# A nanobody against an Oligoflexus nucleotidyltransferase family protein

A tryptophan sat among helical leucines at this site on the target, a nucleotidyltransferase family protein from Oligoflexus. Nearby lay a cluster of aspartates and a loop carrying asparagine and arginine. All structures and binding outcomes here were computed, not measured.

Target sequence: MAIKISFDAQQLQEFCEEQKVKRLALFGSVLRDDFSPNSDIDVLVEFEEGQTPSLLWWPDMLERLSKIFGGRKVDLVTLKSLNPRLKPIVLAEAVNQYVQKR

Starting nanobody: QVQLVESGGGLVQAGGSLRLSCAASGRTSLLYPMGWFRQAPGKEREFVAAINLLDGSTYYADSVKGRFTISRDNAKNTVYLQMNSLKPEDTAVYYCAASLNWFDDNSHEALYSYWGQGTQVTVSS

Predicted starting complex, target first:
Amino acid sequence: MAIKISFDAQQLQEFCEEQKVKRLALFGSVLRDDFSPNSDIDVLVEFEEGQTPSLLWWPDMLERLSKIFGGRKVDLVTLKSLNPRLKPIVLAEAVNQYVQKR
Amino acid sequence: QVQLVESGGGLVQAGGSLRLSCAASGRTSLLYPMGWFRQAPGKEREFVAAINLLDGSTYYADSVKGRFTISRDNAKNTVYLQMNSLKPEDTAVYYCAASLNWFDDNSHEALYSYWGQGTQVTVSS
Repeated sequence: MAIKISFDAQQLQEFCEEQKVKRLALFGSVLRDDFSPNSDIDVLVEFEEGQTPSLLWWPDMLERLSKIFGGRKVDLVTLKSLNPRLKPIVLAEAVNQYVQKR
Repeated sequence: QVQLVESGGGLVQAGGSLRLSCAASGRTSLLYPMGWFRQAPGKEREFVAAINLLDGSTYYADSVKGRFTISRDNAKNTVYLQMNSLKPEDTAVYYCAASLNWFDDNSHEALYSYWGQGTQVTVSS
């Protein structure tokens, strides 16, 4: 159903275009009634083929996403790096916030 | 929403042993690697060991290989570092770390999003 936070969709779109994100989705507590002011934001991303940023840029991406989501800590995972045991569960519940227009 | 708490640090003579523990609490089901870093006074924090919580694969820095063993107890959400044949150069604050992501190089501290407060290990000569 609906996500439990507000954020600037234009800033998210700009981030995704800059980082060559193919798809960005939210999952976890942000979709549920137990979401709280202290909850982390669980974010799933899929990058364009060959465009996955290096680990050196990972902290910068987390900080930028945190600012977009109201200063909350962001737990960022990719489909490639996600624990495969959890992948079907995450994919079933995730709600797209950005999908690349192609 | 993950907390990591280290324990088991202390003072030990060279050649001795210690076992560190790291208990994870909160939302632990997404954790993928867990590991240990250490920081000696005046030095950068350095990788010690990591374990893949899914398949149990282990990885060690060259300086500890053969002396340290990382292991897990998934039922307790706890990771252990067995440190044998300790040397004065092993003296450091040891930090437990965890991540949601598995990459080719899991020894880089930038990968890890969750950190404990550290436990002091002191090895006397």

Numbering runs sequentially along each chain rather than following an antibody scheme. Mutations always belong to the binder, and the residues they touch to the target. Each trial was compared with the parent sequence, the best design up to that point.

## CDR3, from the target's helices to its aspartates

The first trial combined S29L/L100Y/A110Y/S113R. Originally S29 grazed N83 and L86, L100 rested on D75 and V77, A110 touched P59, and the backbone of S113 hydrogen-bonded to K73. According to the prediction, the mutations made the binder better at holding the target, and all were carried forward.

L29 now met R85, while Y100 reached L86 and formed a backbone hydrogen bond with N83. Y110 lay against W58 and P59 and bonded to the L55 backbone. R113 formed salt bridges with D42 and D75, although the binder's R27 lost its own with D42. Added nonpolar contact and complementary charge plausibly helped, but no single mutation could be credited.

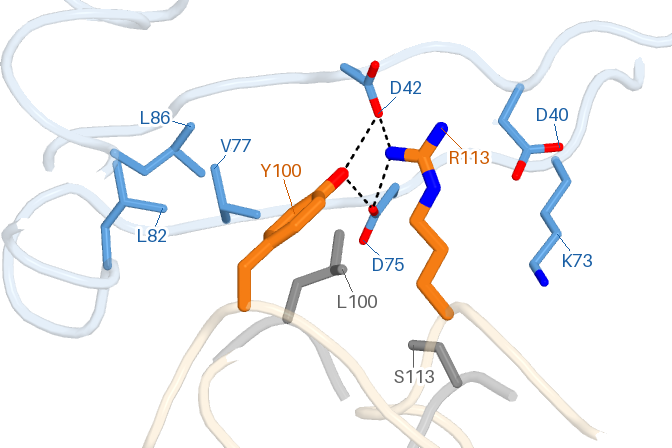
L100Y and S113R near target D42, D75, V77 and L86, with old side chains gray, new ones orange and target residues blue. Here and below, any dashes link polar atoms that lie close in one sampled model; the discussion ignores those that don't recur across predictions.

F103Q replaced a ring that sat against L55, W58 and S81. With it applied, contact with the target was expected to weaken sharply. No reliable pose emerged, probably because a polar amide was a poor substitute for phenylalanine on this greasy patch.

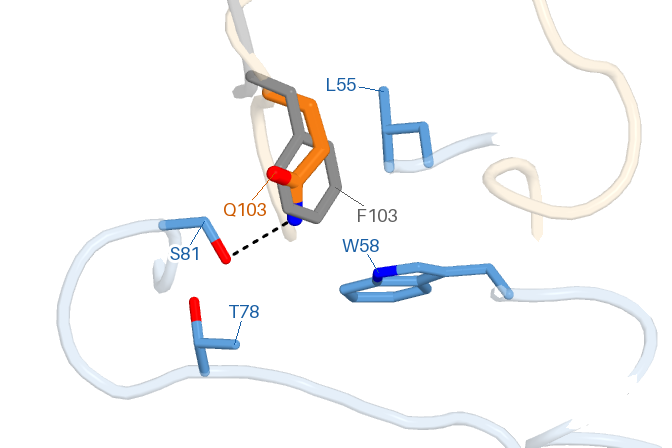
F103Q beside target L55, W58, T78 and S81.

Y110R changed the tyrosine that covered W58 and P59 and bonded to the L55 backbone. The predicted direction of binding was downward. The variant could not be placed with confidence, but a flexible, charged chain likely suited this surface less than a flat ring.

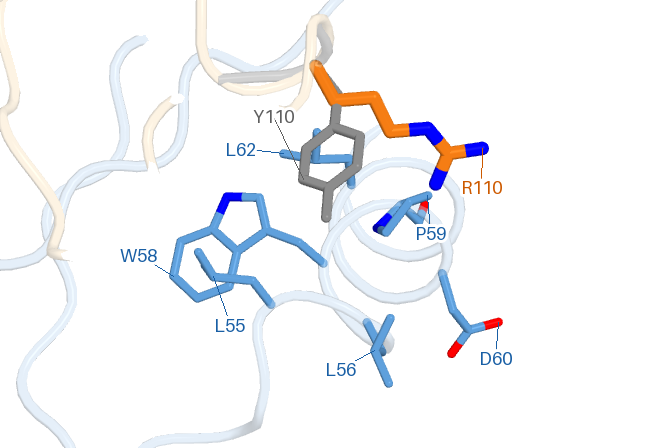
Y110R laid onto the parent's pose, near target L55, W58, P59 and L62.

W102S altered a residue that held S81 through a backbone-to-backbone hydrogen bond. It left the modelled hold on the target tighter and joined the parent sequence. The backbone bond persisted, and the binder's R113 gained a salt bridge with D40. The tryptophan's bulk seemed unnecessary, and removing it may have let the loop settle.

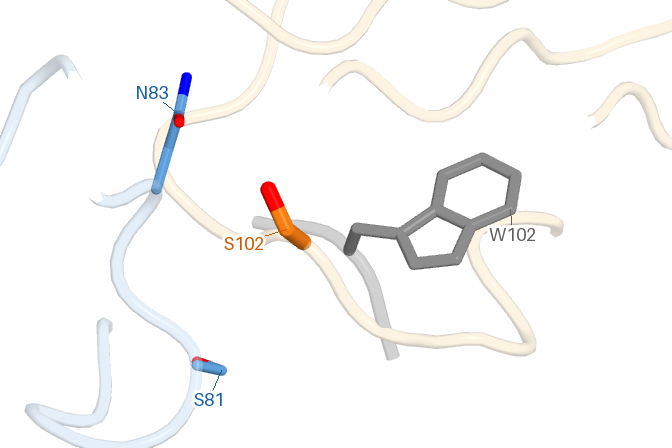
W102S beside target S81 and N83.

In L31F/D105R/Y110I/R113S, L31 had only brushed N83, and D105 had brushed L55. Y110 had covered W58, P59 and L62, and R113 had paired with D40 and D42. The predicted consequence was greatly weakened binding, with no dependable pose. Losing both the ring and the salt bridges was a plausible cause, though neither was isolated.

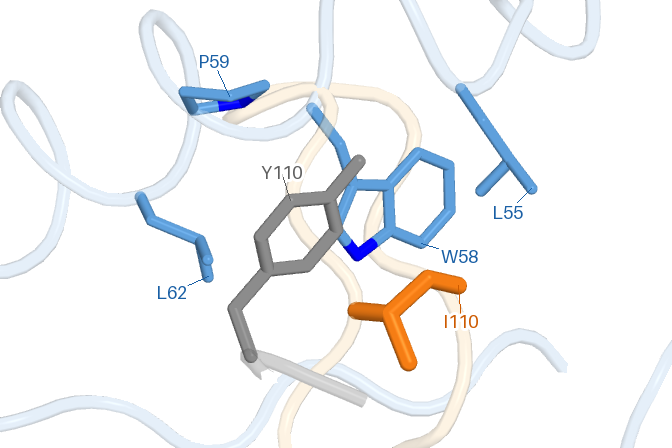
Y110I laid onto the parent's pose, near target L55, W58, P59 and L62.

N101E/S102A/H108N/R113P changed N101 on V77 and S81, S102 at S81, H108 on L55 and R113 at the aspartates. The prediction made this binder far worse at holding the target and gave no trustworthy arrangement. Proline could not supply arginine's charge and may have distorted the loop, but the other mutations could also have contributed.

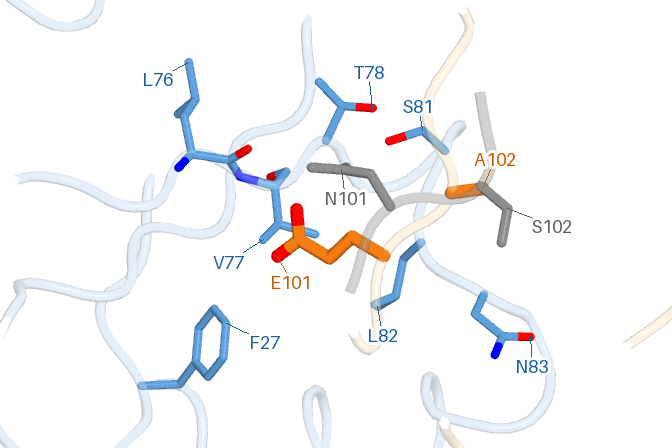
N101E and S102A laid onto the parent's pose, near target V77, S81 and N83.

S102T added a methyl group to the serine whose backbone bonded to S81. With this mutation, binding was expected to weaken greatly. The bond survived, so the contacts did not explain the drop. Since even tryptophan had been accommodated, branching next to the backbone was a likelier problem than size.

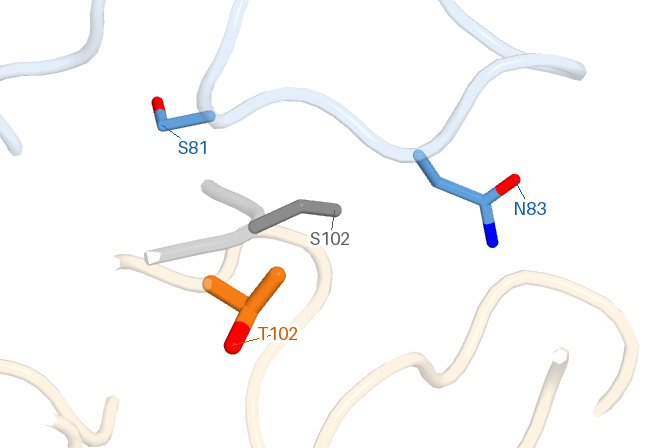
S102T beside target S81 and N83.

## Around the target's S81 and N83

L53Q changed a CDR2 leucine that had no consistent contact with the target. Predicted binding moved upward, and the mutation was kept. Q53 lay against N83 and hydrogen-bonded to it, while the binder's L30, L31 and L54 gained contacts with R85. An amide can both donate and accept hydrogen bonds, which probably made it a better partner for asparagine.

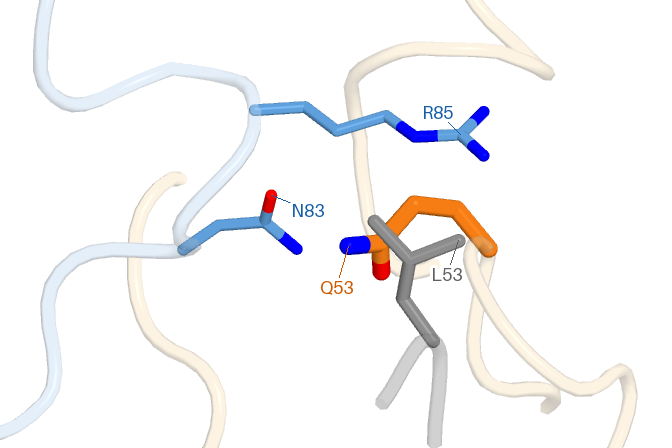
L53Q near target N83 and R85.

N101Y replaced an asparagine that, in this parent, touched V77 and hydrogen-bonded to S81 and the L76 backbone. It left the computed hold far looser, without a credible pose. A large ring presumably could not reproduce the short amide's bonding geometry.

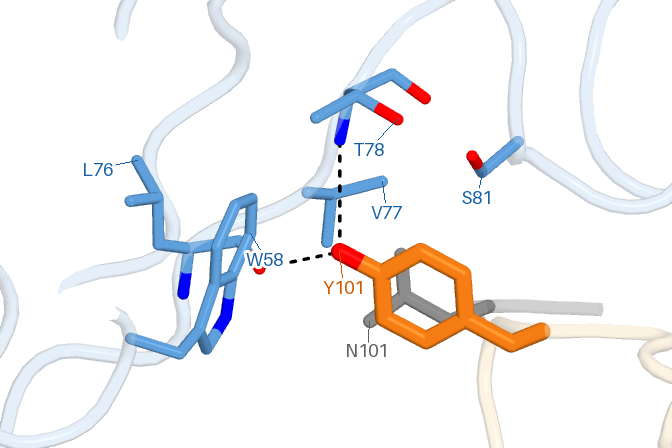
N101Y near target L76, V77, T78 and S81.

## CDR1 and its neighbouring loops

Before Y32G/L54F/S102D/R113S, Y32 leaned on L86, L54 on P84 and R85, and S102 on S81 and N83, while R113 engaged the aspartates. The modelled consequence was much weaker binding. The pose shifted: G32 made no lasting contact, F54 met N83, D102 only skimmed S81, and S113 bonded to K73 through its backbone. The binder's L31 also left R85 and L86, so the damage may have been spread across the interface.

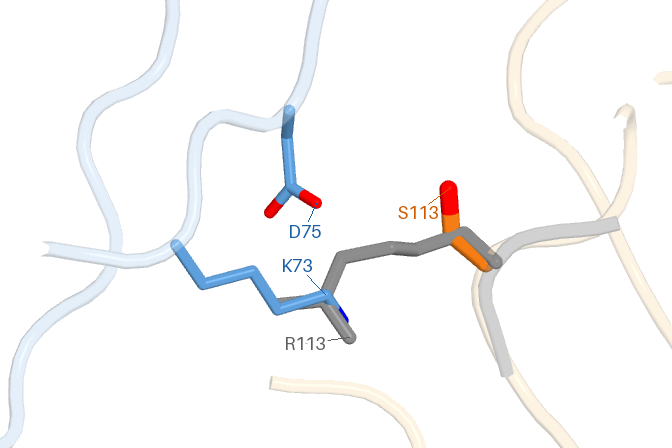
R113S near target K73 and D75, with the old binder laid onto the new pose.

L30V/Y100I/N101L/R113K altered L30, whose backbone bonded to R85, and Y100, which nestled among F27, V77, L82, L86 and V90. It also replaced N101 at L76 and S81, and R113 at the aspartates. According to the prediction, the binder held the target far less well, and its placement was uncertain. Lysine kept the charge, but isoleucine lacked the ring's reach and leucine the amide's hydrogen bonds, either of which might have mattered.

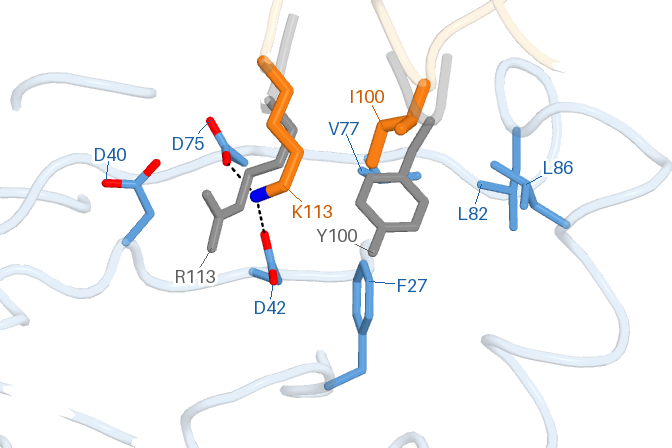
Y100I and R113K near target F27, L82, L86, D40 and D42.

Y32R exchanged a tyrosine that rested on L86. Once it was applied, contact was expected to weaken severely, and no convincing pose was found. Arginine probably covered the leucine poorly, and its charge may have been unwelcome near the target's R85.

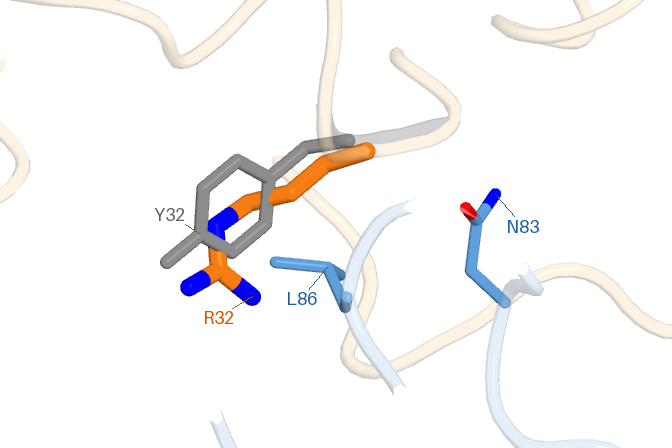
Y32R laid onto the parent's pose, near target N83 and L86.

L31K/Q53L/N101D/R113P replaced L31, by then against R85, L86 and I89, along with Q53 at N83, N101 at L76 and S81, and R113 at the aspartates. Predicted binding fell steeply, with no secure pose. Among several possible causes, lysine brought positive charge toward R85, and aspartate lacked asparagine's hydrogen-bond donor.

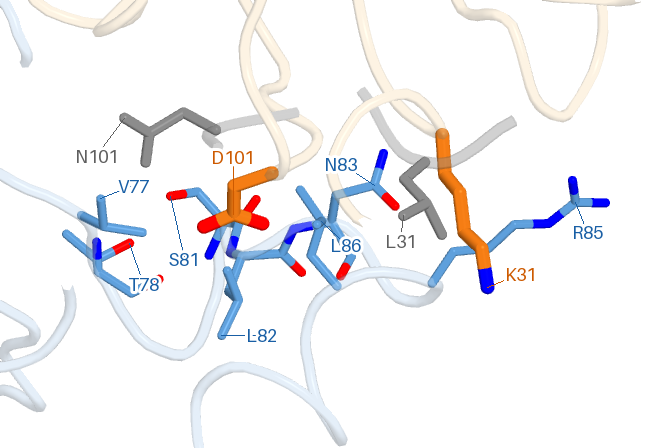
N101D and L31K laid onto the parent's pose, near target V77, S81, R85 and L86.

Q53L/S102W/Y110A/R113S restored starting residues in place of Q53 at N83, S102 at S81, Y110 on the W58 patch and R113 at the aspartates. This left the predicted hold much looser. In a shifted pose, L53 lost touch with the target, W102 kept the S81 bond, A110 reached only P59, and S113 returned to K73. The binder's retained L29 and Y100 were apparently not enough to sustain the parent's fit.

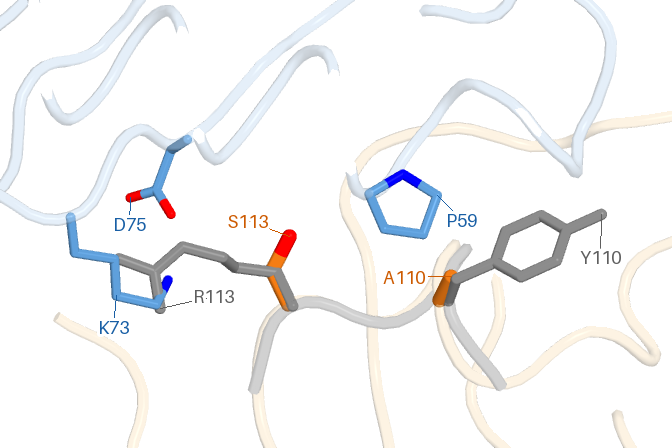
Y110A and R113S near target P59, K73 and D75, with the old binder laid onto the new pose.

L31Y/Q53L/Y100Q/F103G changed L31 on R85, L86 and I89, Q53 at N83, Y100 in its nonpolar pocket and F103 on L55 and W58. The computed consequence was drastically weakened binding, and no pose could be trusted. Earlier single mutations had favored Q53 over leucine and suggested that the F103 ring mattered, so those losses were reasonable suspects.

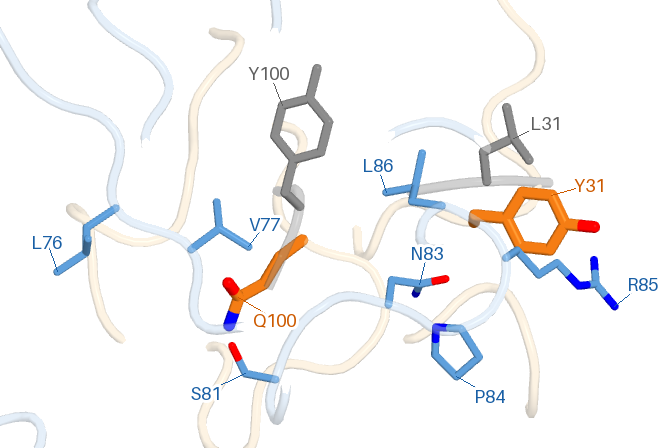
Y100Q and L31Y laid onto the parent's pose, near target V77, N83, R85 and L86.

## CDR3 beside the target's L55

H108D replaced a histidine lying against L55. The prediction made the binder worse at holding the target. D108 hardly reached L55, suggesting that a short, charged side chain covered the leucine less well than a ring.

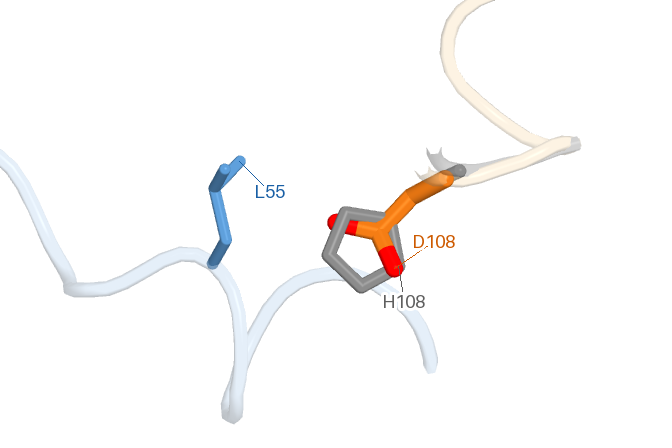
H108D beside target L55.

## What the target wants from a binder

The best design carried S29L/L53Q/L100Y/W102S/A110Y/S113R. It was predicted to bind far better than the start, with moderate confidence in the modelled interface.

Final sequence: QVQLVESGGGLVQAGGSLRLSCAASGRTLLLYPMGWFRQAPGKEREFVAAINQLDGSTYYADSVKGRFTISRDNAKNTVYLQMNSLKPEDTAVYYCAASYNSFDDNSHEYLYRYWGQGTQVTVSS

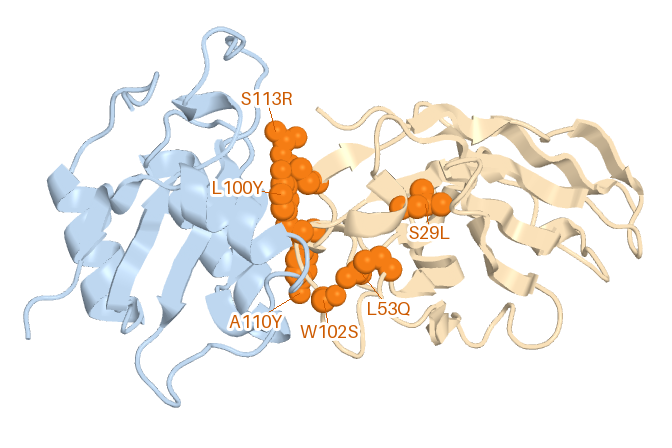
The final complex, with the target pale blue, the binder pale orange and side chains differing from the start as orange spheres.

The predictions favored rings at binder positions 103, 108 and 110 against the target's L55, W58 and P59 patch, and tyrosine at 32 against L86. They favored polar residues around the target's S81 and N83: asparagine at 101, serine at 102 and glutamine at 53. The binder's Y100 in the nonpolar pocket, L31 beside L86 and R113 facing the aspartates also carried the modelled interface, though these were only ever changed in combination.

The predictions argued against replacing the rings at 32, 103, 108 and 110 with charged or amide side chains, against a bulky ring at 101, and against threonine at 102, even with its backbone bond intact.